Fitting a nanobody to the helix and loops of a ferredoxin domain

How does a protein grip a surface where charged side chains, hydrophobic patches and exposed backbone lie side by side? Covering the hydrophobic parts can pay, but polar groups that lose their water need new partners. That is the problem posed by this site on a (2Fe-2S) ferredoxin domain-containing protein from Paenibacillus.

The target sequence is: MGKKSKSEERMESLRHHILICQGSSCSEHDSGEVLEAMRKSVKKEGLDEHVRITETGCMLRCSQSPTVVVYPEGVWYQNMTREAAKRLVKEHLIQGNILAAKAQYRYAEGKFHSCKLPKAKKPE

The starting binder, a 118-residue nanobody, is: EVQLVESGGGLVQPGGSLRLSCAASGYTFSEYRVGWYRQAPGKGREFVAAILSSGKAFYADSVKGRFTISRDNSKNTVYLQMNSLRAEDTAVYYCAASEFSNPLDRYWGQGTQVTVSS

The structures are computed, and every effect described rests on a calculated rating of the interface rather than a measurement. Numbering runs sequentially along each chain, without an antibody numbering scheme. Each step mutates the parent, meaning the best design up to that point.

The binder's Leu104, in CDR3, nestles among the target's Glu73, His92, Gly96, Asn97, Ile98 and Arg106. Does Leu104 to Tyr strengthen the binder's hold? No, predicted binding gets weaker, and the parent stays. The variant has no reliable placement on the target, so its contacts are unknown. A larger, more rigid side chain may not fit this enclosed spot.

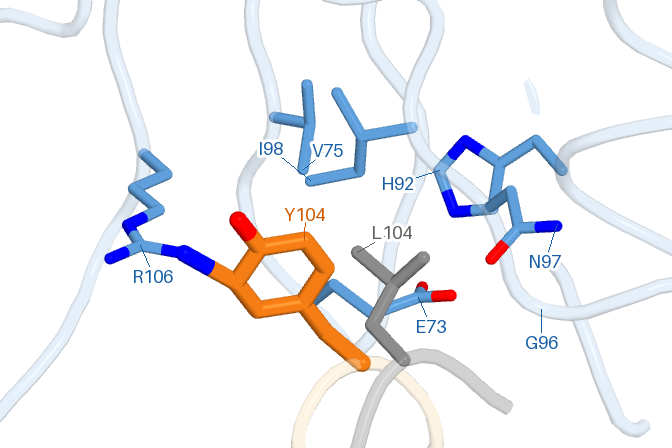
Leu104 to Tyr, with the old side chain gray, the new one orange, and target residues including Glu73, His92 and Ile98 blue. These views use one predicted model apiece and draw its polar contacts as dashes; only those that persist from model to model count as bonds in the text.

Also in CDR3, Phe100 lies against the target's Arg15, His16, Leu47 and His50, with a backbone hydrogen bond to His16. Does the Phe100 to Gln variant outperform the parent? Yes, it is predicted to, and it becomes the parent. Gln100 touches only Arg15, while the binder's Ser101 takes over the backbone bond to His16. Perhaps a flexible, polar side chain lets the loop settle better on this largely polar patch.

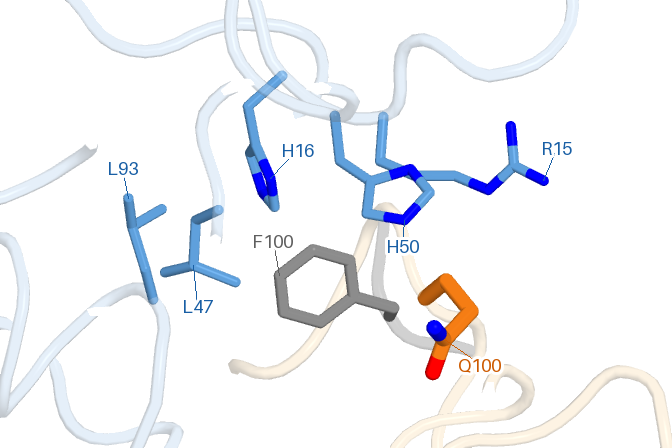
Phe100 to Gln, near the target's Arg15, His16, Leu47 and His50.

Arg33, in the binder's CDR1, hydrogen-bonds to the backbone of the target's Leu93 and Ile94 and rests against Ile94. Briefly, what does Arg33 to Met do for binding? It greatly impairs it in the prediction, and is dropped. Met33 touches the target's Arg15 and Ile94, but the binder shifts and its Ser101 loses hold of Arg15, His16 and Pro72. Arginine probably anchors the binder by donating hydrogen bonds to carbonyls at the end of a helix, which methionine cannot do.

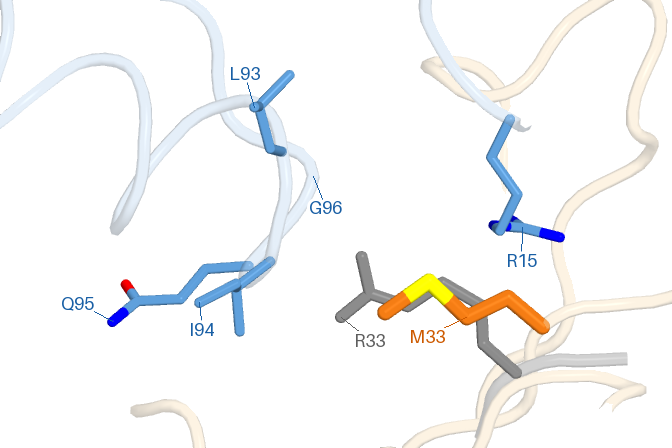
Arg33 to Met, near the target's Arg15, Leu93 and Ile94.

Ala50, in CDR2, only grazes the target's Ile94. How does the Ala50 to Val variant compare with the parent in affinity? It comes out ahead in the calculation and is carried forward. Val50 still only grazes Ile94, so the contacts do not explain the gain. The extra bulk might fill a little space or steady neighboring binder residues.

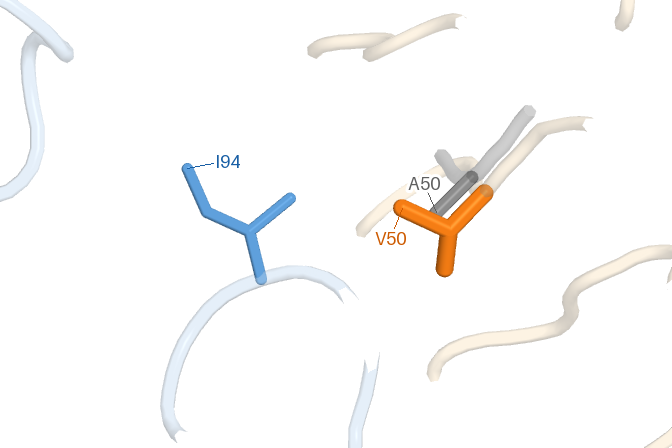
Ala50 to Val, beside the target's Ile94.

In CDR3, Ser101 meets the target's Arg15 and Pro72, and its backbone hydrogen-bonds to His16. Does Ser101 to Met tighten the grip? No, modelled binding gets much weaker, and serine stays. Met101 merely brushes Pro72. The binder's Val50 and Pro103 gain contact with Ile94 and Glu73 respectively, but its Arg106 no longer rests on Gly96. A long side chain seems to keep this part of the loop from lying close.

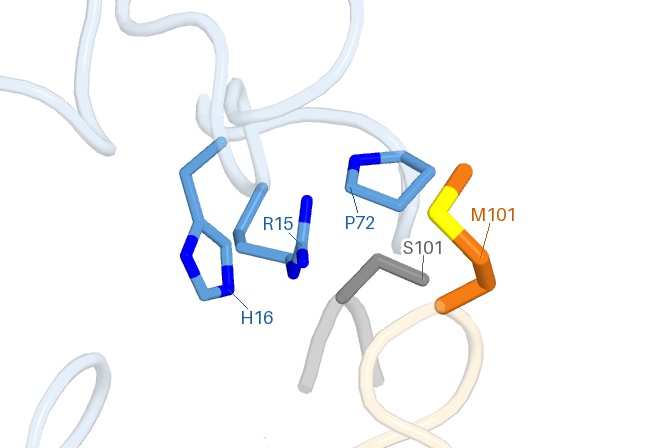
Ser101 to Met, near the target's Arg15, His16 and Pro72.

Next along the loop, Asn102 makes only glancing contact with the target's Glu73 and Arg106. Does the Asn102 to Arg variant bind better than the parent? Yes, it is expected to, and it takes the parent's place. Arg102 lies against Glu73, though close to the like charge of the target's Arg106. The binder's Pro103 now reaches Glu73 and His92, and the Leu104 backbone hydrogen-bonds to Glu73, while Ser101 gives up its bond to His16. A closer fit around Glu73 is the likely benefit.

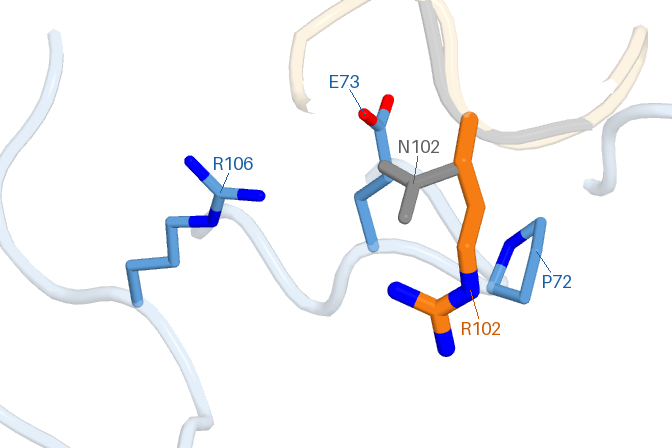
Asn102 to Arg, near the target's Pro72, Glu73 and Arg106.

The binder has its own Arg106, in CDR3, which rests on the target's Gly96 and hydrogen-bonds to Asn97 and the backbone of Gln95 and Gly96. In short, how does Arg106 to Leu affect binding? It has essentially no predicted effect, so the parent stands. Leu106 just skims Gly96, and the binder's Pro103 picks up the target's Leu93. The lost hydrogen bonds apparently add little overall, perhaps because water can replace them.

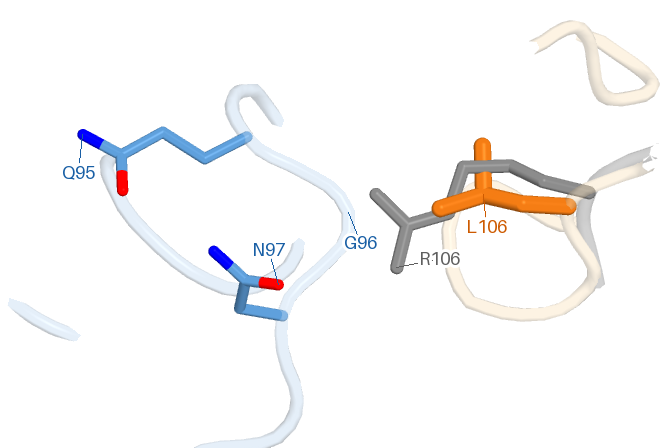
The binder's Arg106 to Leu, near the target's Gln95, Gly96 and Asn97.

Back in CDR1, Arg33 is bonded to the backbone of the target's Leu93 and Ile94. Where does the Arg33 to Asn variant stand in affinity? Its computed affinity falls far short of the parent's, and it is set aside. Asn33 finds no lasting contact. The binder's Phe58 also loses Leu47, although Val50 settles against Ile94 and Gln100 hydrogen-bonds to Arg15. Asparagine can donate hydrogen bonds, but it is probably too short to deliver them here.

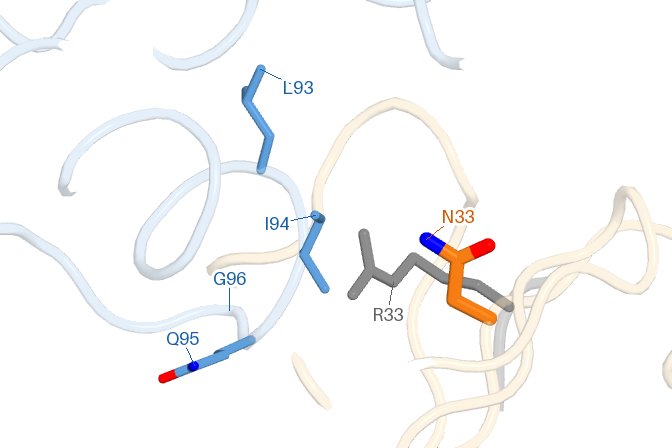
Arg33 to Asn, near the target's Leu93 and Ile94.

The binder's Arg106 still bonds with the target's Gln95, Gly96 and Asn97. Does Arg106 to Tyr give a firmer hold? No, predicted binding is far weaker, and arginine remains. Tyr106 keeps the contact with Gly96 and the bonds to the target backbone, but not the bond to Asn97, and the binder's Arg33 lets go of Leu93. Since leucine forgoes the Asn97 bond harmlessly, the likelier cause is that the ring disturbs the seating of Arg33.

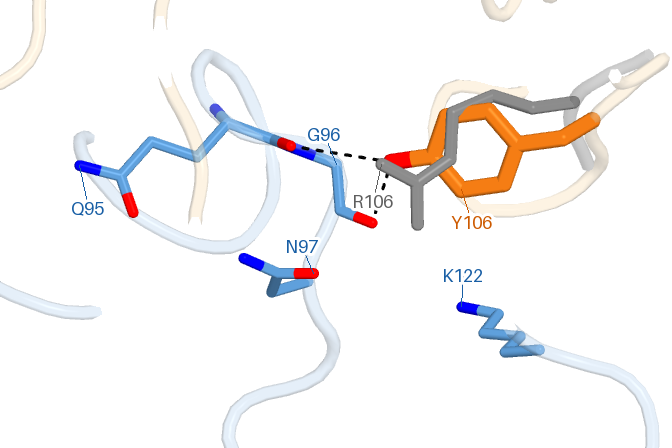
The binder's Arg106 to Tyr, near the target's Gln95, Gly96 and Asn97.

In CDR3, Arg102 leans on the target's Glu73, near the target's Arg106. Does the Arg102 to Pro variant outdo the parent? No, it is predicted to do far worse, and is discarded. No trustworthy bound arrangement emerges. Proline restricts the backbone, and directly before the binder's Pro103 it may force the loop out of shape.

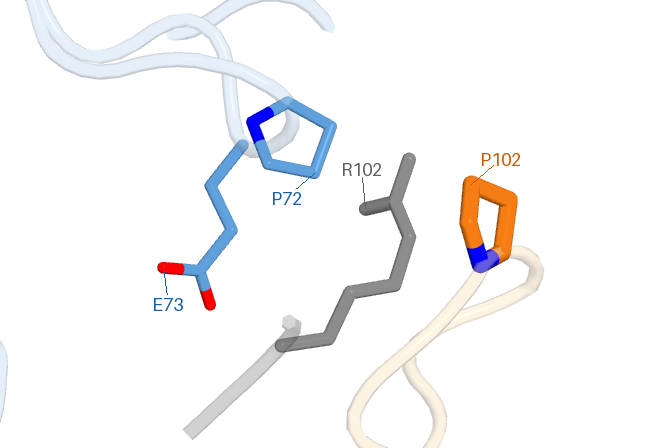
Arg102 to Pro, with the variant laid onto the parent's pose, near the target's Pro72 and Glu73.

Phe58, in CDR2, spans the target's Glu45, Leu47 and Ile94. What, briefly, does Phe58 to Val mean for binding? It impairs modelled binding, so phenylalanine is kept. Val58 reaches only Ile94, which the binder's Arg33 now also rests against. Valine is hydrophobic too, but seems too small to cover the patch.

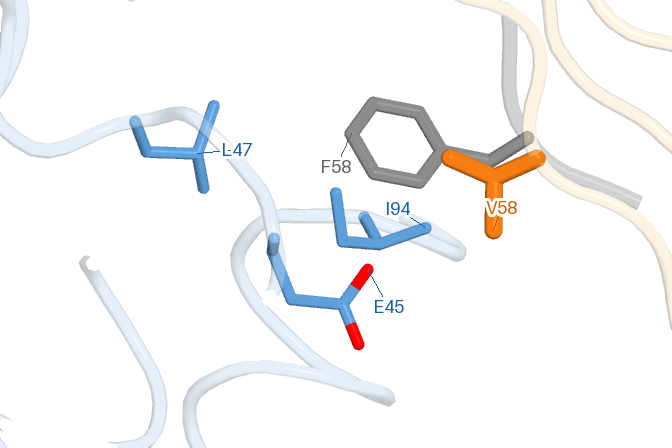
Phe58 to Val, near the target's Glu45, Leu47 and Ile94.

The parent's Arg33 reaches from CDR1 to the backbone of the target's Leu93 and Ile94. How does the affinity of the Arg33 to Glu variant compare? It is computed to lie far below the parent's, and the mutation is not kept. The complex is too uncertain to read contacts from. A carboxylate cannot donate hydrogen bonds to those carbonyls and would probably be repelled by their partial negative charge.

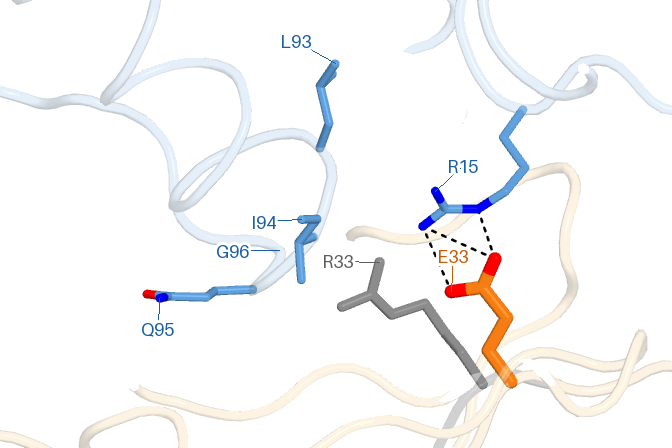
Arg33 to Glu, near the target's Leu93 and Ile94.

The binder's Arg102 touches the target's acidic Glu73, with the target's basic Arg106 nearby. Does Arg102 to Asp strengthen the hold? No, predicted binding weakens greatly, and the parent is unchanged. Asp102 forms a salt bridge with that Arg106 but sits near the like charge of Glu73. The binder's Ser101 regains its bond to His16, while Pro103, Leu104 and Asp105 lose interactions with Glu73. Repulsion probably pushes the loop away, costing more than the salt bridge returns.

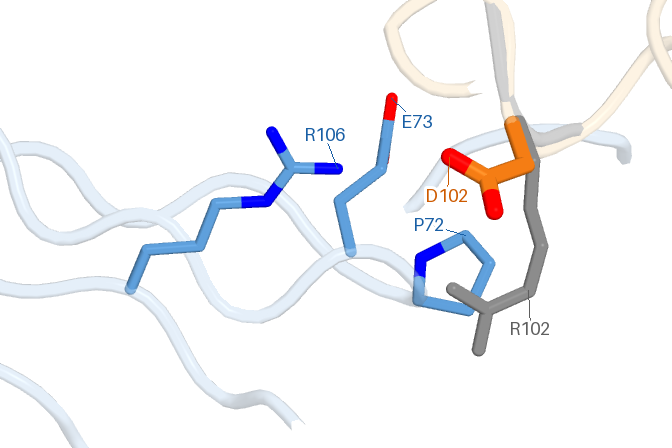
Arg102 to Asp, near the target's Glu73 and Arg106.

Starting again from Arg102 against the target's Glu73, does the Arg102 to Tyr variant outperform the parent? No, they are predicted to perform alike, and arginine stays. Tyr102 covers Pro72 as well as Glu73, and the binder's Ser101 hydrogen-bonds to the backbone of Arg15. This suggests that a large side chain lying against Glu73 can serve without a positive charge.

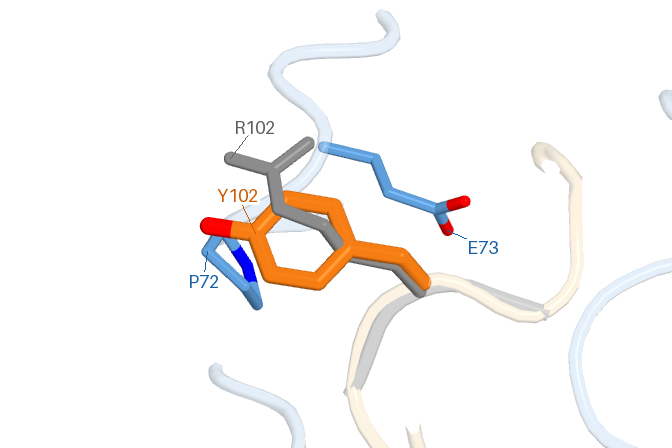
Arg102 to Tyr, near the target's Pro72 and Glu73.

In CDR2, the ring of Phe58 covers the target's Glu45, Leu47 and Ile94. Phe58 to Tyr and binding? No appreciable effect is predicted, and the parent is retained. Tyr58 touches Glu45 and Ile94 and hydrogen-bonds to the Glu45 backbone, but no longer meets Leu47. The new bond may simply offset the lost contact.

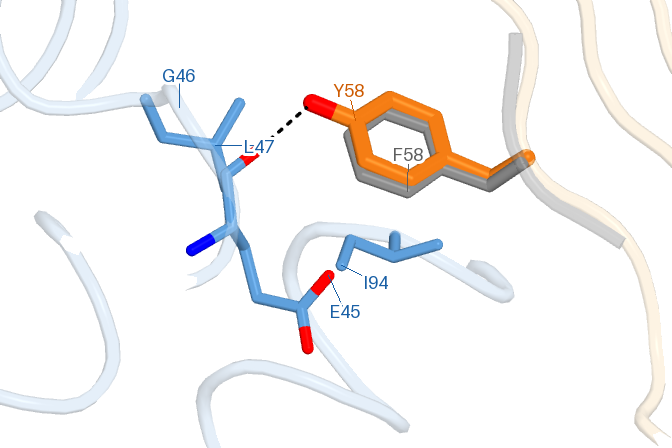
Phe58 to Tyr, near the target's Glu45, Leu47 and Ile94.

The best design overall carries Ala50 to Val, Phe100 to Gln and Asn102 to Arg. It is predicted to bind far better than the starting nanobody, with a confidently modelled interface.

Its sequence is: EVQLVESGGGLVQPGGSLRLSCAASGYTFSEYRVGWYRQAPGKGREFVAVILSSGKAFYADSVKGRFTISRDNSKNTVYLQMNSLRAEDTAVYYCAASEQSRPLDRYWGQGTQVTVSS

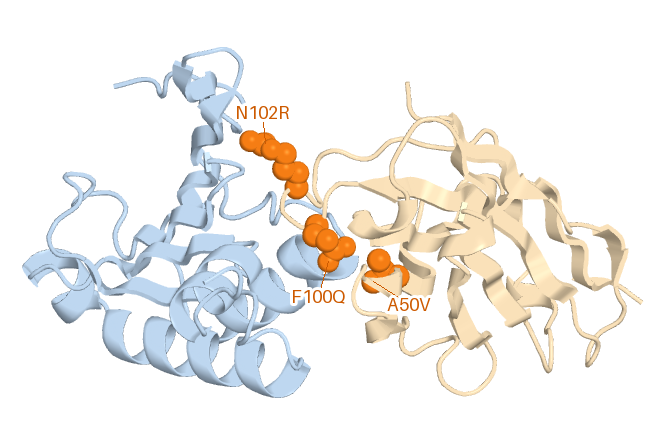
The whole final complex, with the target pale blue, the binder pale orange, and the side chains changed from the start as orange spheres.

So what does this target want? The predictions favor arginine at binder position 33, long enough to hydrogen-bond to the backbone of the target's Leu93 and Ile94; Met, Asn and Glu all cost heavily. Around the target's Ile94, they favor an aromatic ring at 58 and valine over alanine at 50. The binder's Tyr37 and Phe47 meet the target's Gln95, Lys56 meets Gly46, and Asp105 forms a salt bridge with the target's Arg106, but these positions are untested.

In CDR3, the predictions favor glutamine over phenylalanine at 100, a small serine at 101, a large Arg or Tyr at 102 against the target's Glu73, and leucine in the enclosed spot at 104. Position 106 accepts Arg or Leu. They argue against methionine at 101, aspartate or proline at 102, tyrosine at 104 or 106, and valine at 58. Throughout, the fit of the whole loop seems to matter more than how many contacts any one side chain makes.